# Mutating a minibinder against an Acinetobacter DUF305 domain-containing protein

Target sequence: MSEQQSATTSNSNDSSEFYSLSTRAYMELTSRMHADMQINYTGNADIDFMRGMIPHHQVVVDMAKVALKYGYDPEVRMLAKNMILAQDIDIKVINAWLKRHFL

Starting binder sequence: SEEEDVPEEYRDEIELKEASEEDMEEAQRLAQRIKEKAQRIAASEPGSEEDRRLRAEIRALAARLIRILDQLGMDHEILEAYLDDVLA

Predicted complex (target, then binder):
């Protein structure tokens, strides 16, 4: 009987338990995003949008930082740098609007 | 006369709010132009004339953006870190 079961070794699937450092970082950020998006809605679509966009922008910044920490492609890295700058400016716009509206 | 019916500091506050909104819109435009030029750097030959020109243009745009952020009382730590990295 040469059809012995060699399936007792499951090395081929165990790699799913060993995520790369960047994958673990992205997964942690996704988990935090759901918690950070919990805001008290006012029923005003403009206020709720502006308040909700701050944590969304922060997650984008954090994801870009992961790409810069672990990634090496020059065009991807430049896009990530550009995204960090863009999100920072947008957060400033949002905060200025909230301040003008006493929020 | 009619101008004295509006307190001077109240009139100044209205003008500052309008200028702040225009400055913030200009900051967004400057940041967009910087990002577009930075992406062209990533696609260009390092050390080429285009590379050097794009870097010089980014420095000029960034100086204007820093001035606007300063006028708005906003920090520019992230912008400065961006510039250190992109222009290195």
């Amino acid at each position: 009987m040469s059809e012995q079961q060699s399936a007792t070794t499951s090395n081929s699937n165990d790699s799913s338990e060993f995520y790369s450092l960047s994958t673990r970082a992205y997964m942690e950020l996704t988990s935090r995003m759901h918690a950070d998006m919990q805001i008290n809605y006012t029923g005003n679509a403009d206020i709720d949008f502006m308040r909700g966009m701050i944590p969304h922008h922060q997650v984008v910044v954090d994801m870009a930082k992961v790409a810069l920490k672990y990634g090496y492609d020059p065009e991807v890295r430049m896009l990530a740098k550009n995204m960090i700058l863009a999100q920072d400016i947008d957060i400033k716009v949002i905060n200025a609007w909230l301040k003008r509206h006493f929020l | 006369s009619e101008e004295e019916d509006v307190p001077e500091e109240y009139r100044d506050e209205i003008e500052l709010k309008e200028a702040s909104e225009e400055d913030m819109e200009e900051a967004q435009r400057l940041a967009q132009r910087i990002k577009e030029k930075a992406q062209r750097i990533a696609a260009s030959e390092p050390g080429s004339e285009e590379d050097r020109r794009l870097r010089a243009e980014i420095r000029a745009l960034a100086a204007r953006l820093i001035r606007i952020l300063d006028q708005l009382g906003m920090d520019h730590e992230i912008l400065e870190a961006y510039l250190d990295d992109v222009l290195a």

All structures and outcomes here were computed, and none was measured in an experiment.

## 1. p.Gln39Tyr

Binder Gln39, in helix 1, lay against target Met78 and hydrogen-bonded to target Asn82. With p.Gln39Tyr, the binder was predicted to hold the target about as firmly. The tyrosine covered target Met78, Leu79 and Asn82, but the hydrogen bond disappeared, as did the salt bridge from binder Asp85 to target Lys81. Extra packing may have offset the polar losses. The starting design remained the running best.

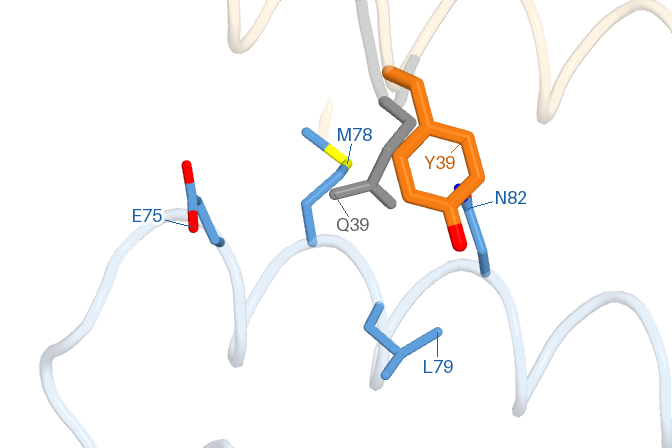
The p.Gln39Tyr site, with the old side chain gray, the new one orange, and target Glu75, Met78, Leu79 and Asn82 blue. Here and below, any dashes link polar atoms that lie close in one sampled model; only those that persist from model to model count as bonds in the text.

## 2. p.Leu69Met

Binder Leu69, in helix 2, rested on target Lys92. Predicted binding deteriorated versus the running best. The complex could not be modelled reliably, so contacts offered no explanation, though flexible methionine may have supported this spot less well than branched leucine.

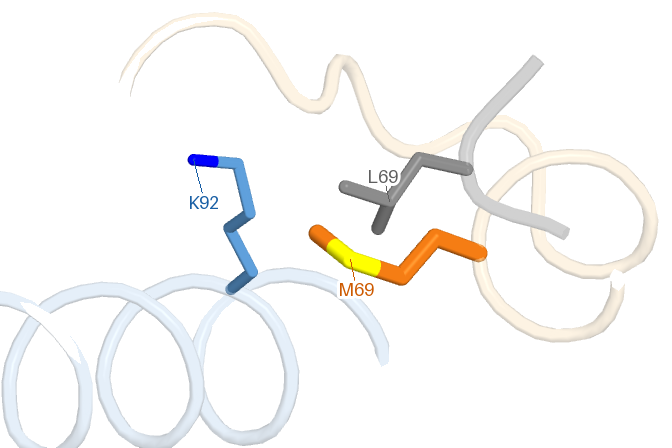
The p.Leu69Met site with target Lys92.

## 3. p.Met24Glu and p.Ala27Ser

In binder helix 1, Met24 touched target Lys92 and Val93, while Ala27 had no consistent partner. The computed verdict on the pair was improved binding, making this design the running best.

Glu24 kept the Val93 contact and formed a salt bridge with target Arg100, and Ser27 grazed target Ile89 and Val93. Binder Gln28 gained a hydrogen bond to target Asp90, and binder Leu69 moved from target Lys92 to Ile89. The new charge pair was a plausible contributor, but neither mutation was tested alone.

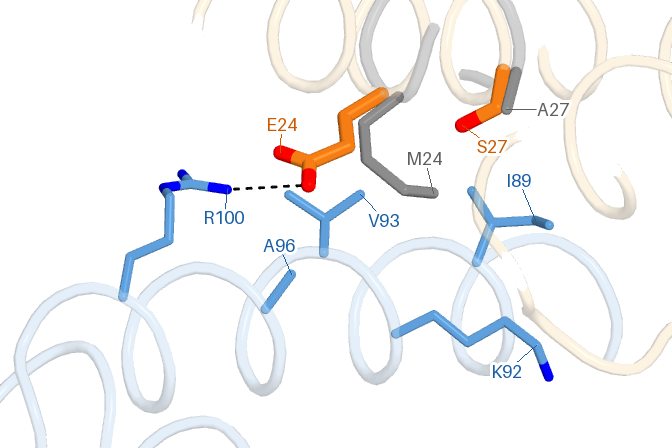
The p.Met24Glu and p.Ala27Ser sites with target Ile89, Lys92, Val93, Ala96 and Arg100.

## 4. p.Leu54Ala and p.Ile78Val

Binder Leu54, in helix 2, made no lasting target contact, and binder Ile78, in helix 3, leaned on target Asp88. With both mutations, the binder was predicted to hold the target more firmly, and both were carried forward.

Ala54 stayed out of the interface and Val78 still met Asp88. Binder Gln39 lost its hydrogen bond to target Asn82, and binder Ala42 lost a contact with target Glu75. These changes did not explain the gain; perhaps the smaller side chains let the helices settle differently.

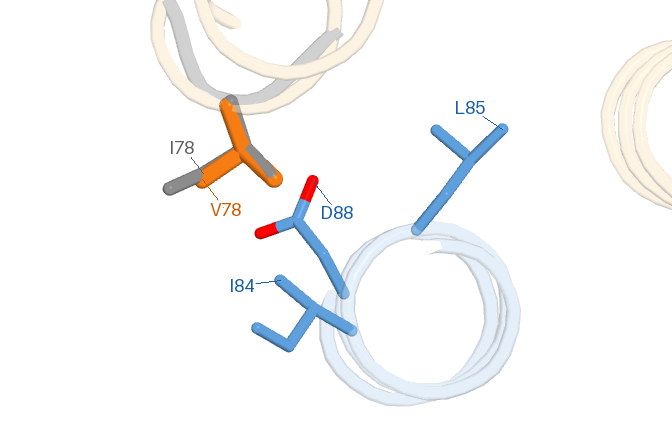
The p.Ile78Val site with target Ile84, Leu85 and Asp88.

## 5. p.Met74Trp

Binder Met74, in the loop between helices 2 and 3, sat against target Lys92. Predicted binding improved over the running best, and the mutation was kept.

Trp74 reached both target Lys92 and Val93, while binder Glu24 let go of that valine. Binder Asp75 regained a backbone hydrogen bond to Lys92 seen in the starting design. The broad indole ring probably covered the valine and the lysine's hydrocarbon stem better, and may have steadied the loop.

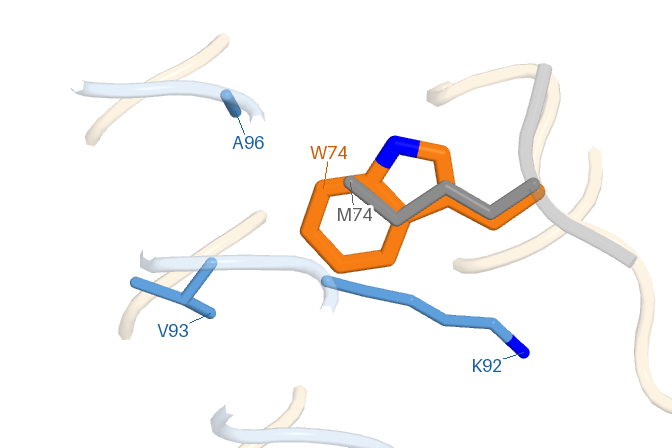
The p.Met74Trp site with target Lys92, Val93 and Ala96.

## 6. p.Gln39Tyr

By now, binder Gln39 only brushed target Met78, Leu79 and Asn82. The computed verdict on p.Gln39Tyr in this background was reduced binding. The ring engaged only Leu79, and binder Lys35 lost its contact with target Ala86. The same mutation had been neutral in design 1, so the intervening changes may have left the ring less surface to cover.

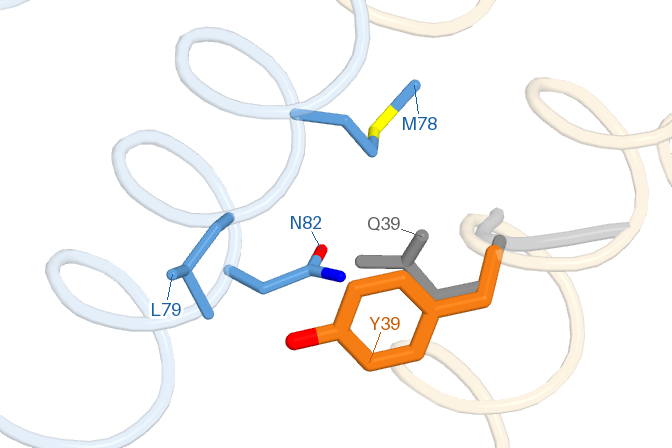
The p.Gln39Tyr site with target Met78, Leu79 and Asn82.

## 7. p.Asp5Glu

Binder Asp5, in the N-terminal loop, had no regular contact with the target. With p.Asp5Glu, the binder was predicted to hold the target about as firmly. Glu5 found no partner either, and an equal charge away from the interface presumably changed little. The mutation was not kept.

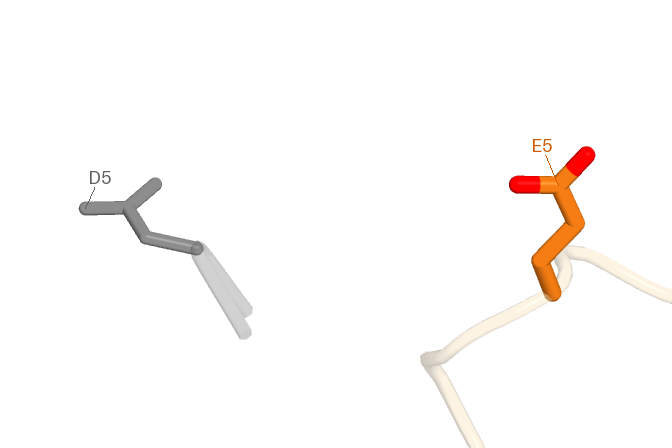
The p.Asp5Glu site, with the old binder laid onto the new pose and no target residue near enough to draw.

## 8. p.Ala38Gly and p.Asp85Glu

Binder Ala38, in helix 1, touched target Met78, and binder Asp85, in helix 3, lay against target Lys81 in a salt bridge. Predicted binding held steady versus the running best, which remained design 5.

Gly38 only skimmed target Met78 and Asn82, and Glu85 touched Lys81 without the bridge. Binder Lys35 left target Ala86, but binder Ile34 reached target Leu85, and binder Val78 reached target Ile84 and Leu85. That added nonpolar contact may have balanced the losses.

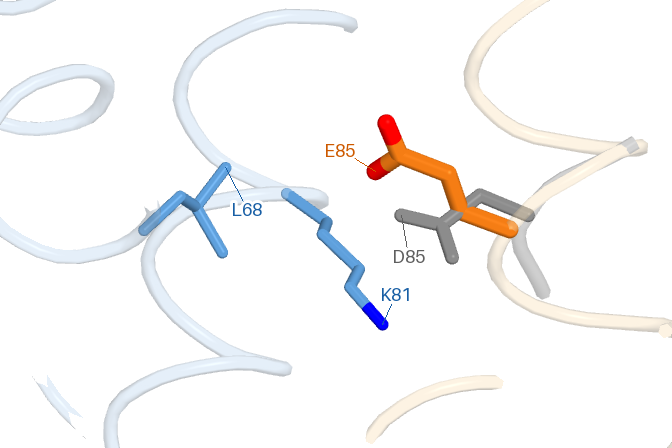
The p.Asp85Glu site with target Leu68 and Lys81.

## 9. p.Lys17Asn and p.Glu21Gln

In binder helix 1, Lys17 lightly touched target Arg100, while Glu21 lay along it and formed a salt bridge. The computed verdict on the pair was essentially unchanged binding, and neither was kept. Asn17 lost contact, and Gln21 retained only the packing. Binder Glu24 may have sufficed to pair with the arginine, or removing a nearby positive charge may have compensated.

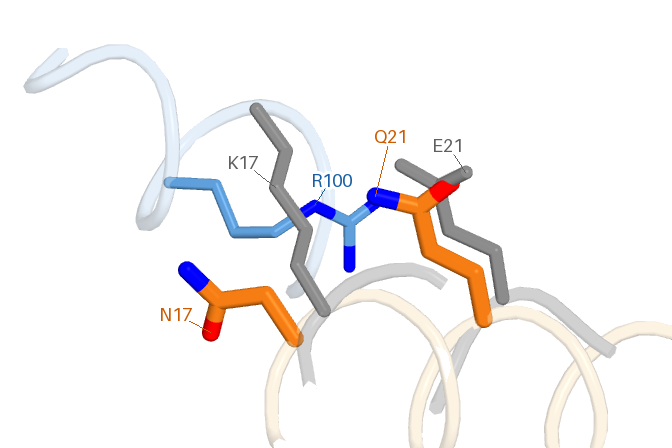
The p.Glu21Gln and p.Lys17Asn sites with target Arg100.

## 10. p.Leu79Trp

Binder Leu79, in helix 3, nestled against target Leu85. With p.Leu79Trp, the binder was predicted to hold the target far less firmly. No trustworthy arrangement of the complex emerged. A snug fit between the leucines probably left no room for an indole.

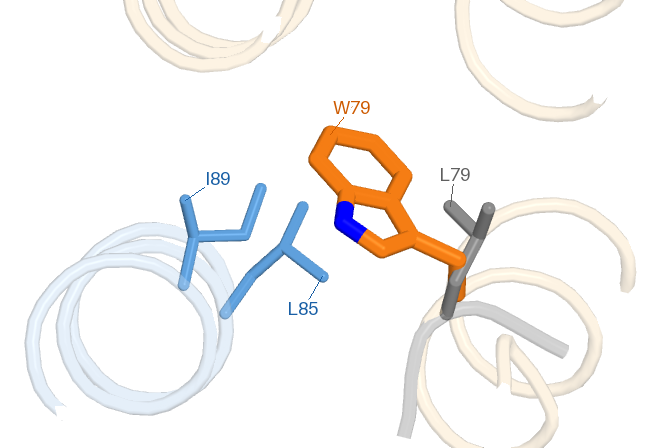
The p.Leu79Trp site with target Leu85 and Ile89.

## 11. p.Leu69Pro

In the running best, binder Leu69 contacted target Ile89. Predicted binding deteriorated sharply, and the binder's placement became uncertain. Proline lacks the backbone NH needed for helical hydrogen bonding, so it may have distorted helix 2. Since methionine had also fared worse, leucine's shape probably mattered too.

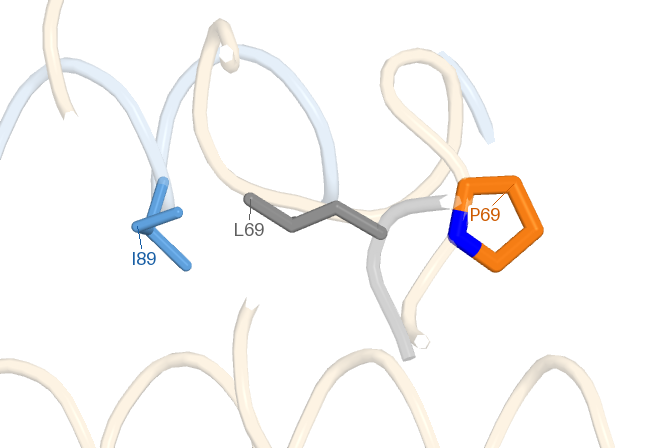
The p.Leu69Pro variant laid onto the earlier design's pose, with target Ile89.

## 12. p.Ala38Val and p.Asp75Asn

Binder Ala38 sat against target Met78, and binder Asp75, in the loop, held target Lys92 through a salt bridge and a backbone hydrogen bond. The computed verdict on the pair was greatly reduced binding.

The binder shifted, and neither new residue kept a stable target contact. Binder Tyr82 and Val86 also lost their packing against target Asn82 and Met78, respectively. Crowding by the branched valine, loss of the negative charge, or both could have been responsible.

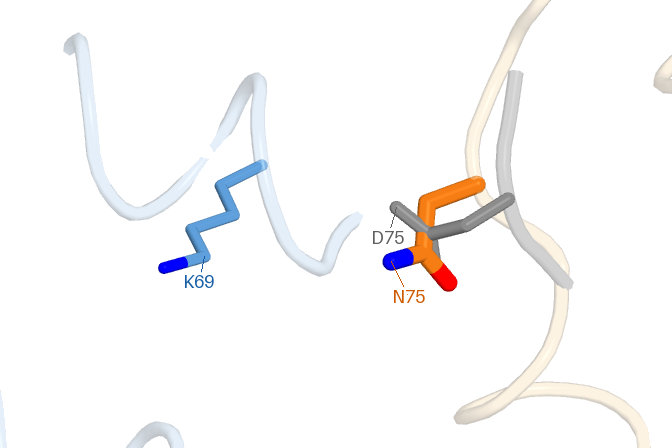
The p.Asp75Asn site with target Lys69, the old binder laid onto the new pose.

## 13. p.Gln28Phe and p.Ala31Phe

In binder helix 1, Gln28 hydrogen-bonded to target Asp90 and touched target Val93, while Ala31 just reached target Ile89. With both mutations, the binder was predicted to hold the target far less firmly.

Phe28 met target Ile89 and Val93 without the hydrogen bond, and Phe31 met target Leu85, Ala86 and Ile89. Binder Val78 gained target Leu85, but binder Lys35 and Val86 lost target Ala86 and Met78, respectively. Two large rings may have wedged the helices apart or left Asp90 without a polar partner; their effects could not be separated.

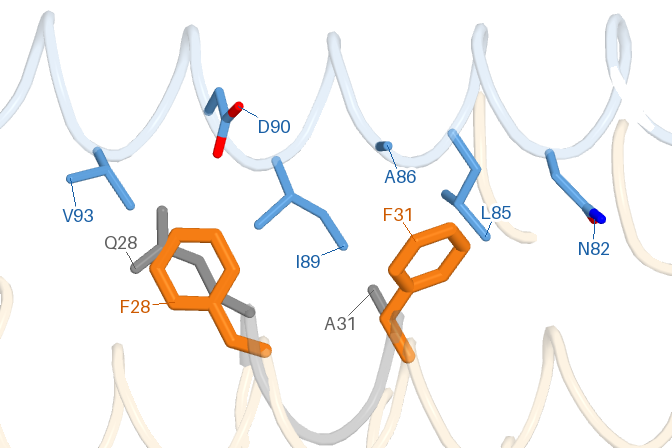
The p.Ala31Phe and p.Gln28Phe sites with target Leu85, Ala86, Ile89, Asp90 and Val93.

## 14. p.Ala42Phe and p.Tyr82His

Binder Ala42, in helix 1, touched target Met78. Binder Tyr82, in helix 3, spanned target Lys81, Asn82 and Leu85 and hydrogen-bonded to the asparagine. Predicted binding deteriorated versus the running best.

Phe42 contacted target Pro74 and Glu75 instead of Met78, and His82 kept the hydrogen bond but lost its packing against Asn82. Binder Ile34 and Val78 gained target Leu85 and Ile84, respectively, while binder Lys35 left target Ala86. Poorer coverage of either Met78 or Asn82 might account for the decline.

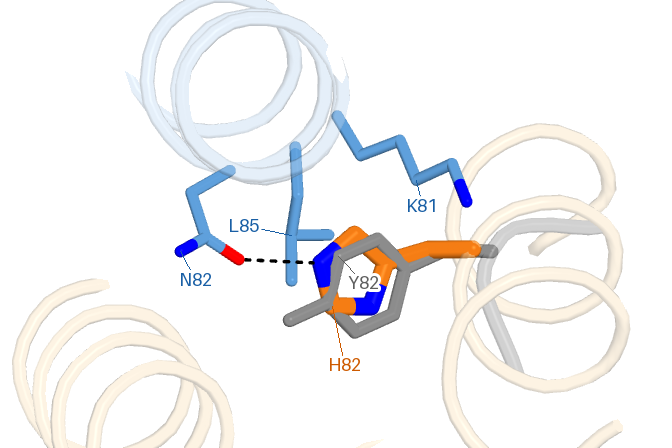
The p.Tyr82His site with target Lys81, Asn82 and Leu85.

## 15. p.Trp74Met and p.Tyr82Phe

Binder Trp74 covered target Lys92 and Val93, and binder Tyr82 combined ring packing with its hydrogen bond to target Asn82. The computed verdict on the pair was greatly reduced binding, with no dependable model of the complex. Undoing the gain of design 5 probably contributed. Removing the tyrosine hydroxyl may have added to the cost, though that was not tested alone.

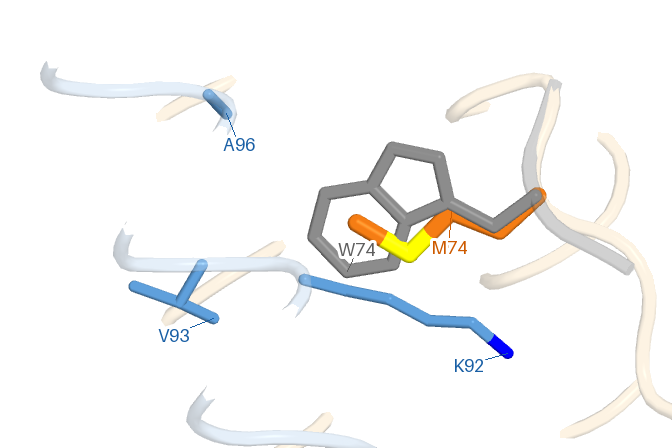
The p.Trp74Met site with target Lys92, Val93 and Ala96, the variant laid onto the earlier design's pose.

## 16. p.Tyr82Arg

This design changed only binder Tyr82, whose ring lay across target Lys81, Asn82 and Leu85. With p.Tyr82Arg, the binder was predicted to hold the target far less firmly. Its position was too uncertain to assign contacts. Arginine may have been repelled by Lys81, and, like histidine and phenylalanine, it lacked tyrosine's combination of a broad ring and a hydroxyl.

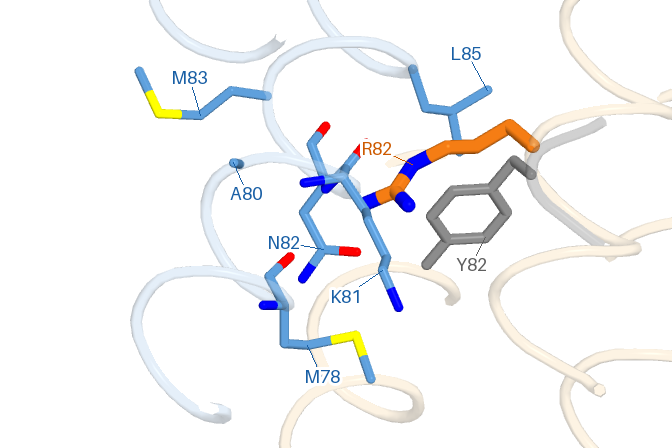
The p.Tyr82Arg site with target Met78, Lys81, Asn82 and Leu85.

## 17. p.Ala31Val

Binder Ala31, in helix 1, made only glancing contact with target Ile89. Predicted binding improved over the running best, and the mutation was kept.

Val31 fitted against target Leu85, Ala86 and Ile89, although binder Lys35 lost its Ala86 contact. Valine probably filled a small hydrophobic gap. Phenylalanine had reached the same residues in design 13, but with much more bulk and alongside a second mutation.

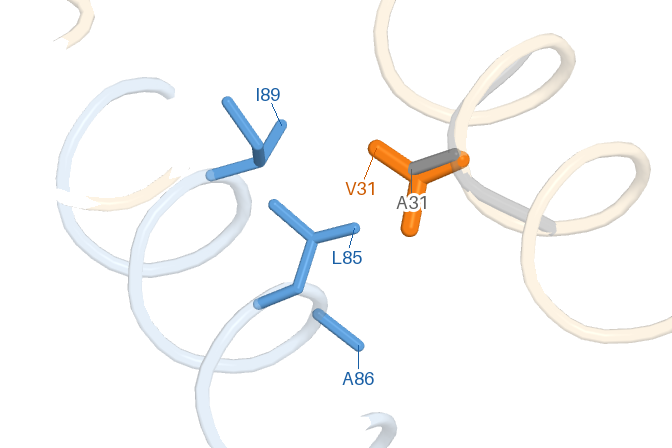
The p.Ala31Val site with target Leu85, Ala86 and Ile89.

## The overall best design

Design 17 was the best, with predicted binding far better than the start and a confidently modelled interface. It carried p.Met24Glu, p.Ala27Ser, p.Ala31Val, p.Leu54Ala, p.Met74Trp and p.Ile78Val.

Final binder sequence: SEEEDVPEEYRDEIELKEASEEDEEESQRLVQRIKEKAQRIAASEPGSEEDRRARAEIRALAARLIRILDQLGWDHEVLEAYLDDVLA

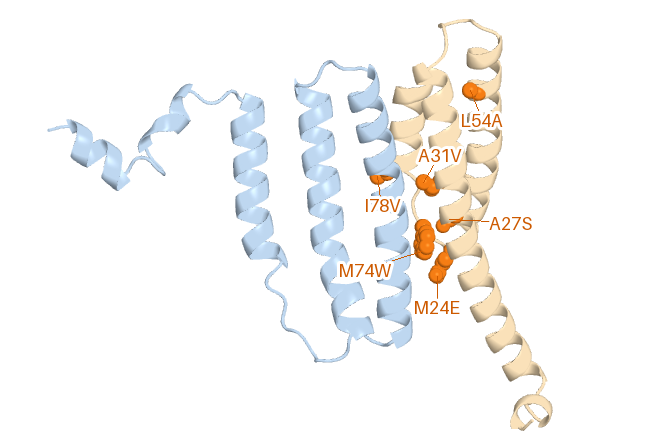
The whole final complex, with the target pale blue, the binder pale orange and side chains that differ from the start as orange spheres.

## What this target wants from a binder

The predictions favored medium-sized aliphatic side chains against the target's helical patch of Leu85, Ala86 and Ile89, supplied by binder Val31, Leu69 and Leu79. Aromatics suited its flanks: binder Trp74 over target Lys92 and Val93, and binder Tyr82 with its hydrogen bond to target Asn82. Only Val31 and Trp74 were isolated as individual gains. Small binder residues Ala38, Ala42 and Val86 surrounded target Met78.

The favored designs also paired target charges with binder acids: Glu21 and Glu24 with target Arg100, Asp75 with target Lys92, and Asp85 with target Lys81. The Glu21 and Asp85 bridges looked expendable in the designs that lost them. Binder Gln28 gave target Asp90 a hydrogen-bonding partner.

On the binder, the predictions argued against tryptophan at 79, methionine or proline at 69, arginine at 82 and, in the later background, tyrosine at 39. Paired mutations gave less certain warnings against phenylalanine at 28, 31 or 42, valine at 38, asparagine at 75, and histidine or phenylalanine at 82. Overall, they favored adding only as much bulk as a gap could take while preserving the polar contacts to target Asn82, Asp90 and Lys92.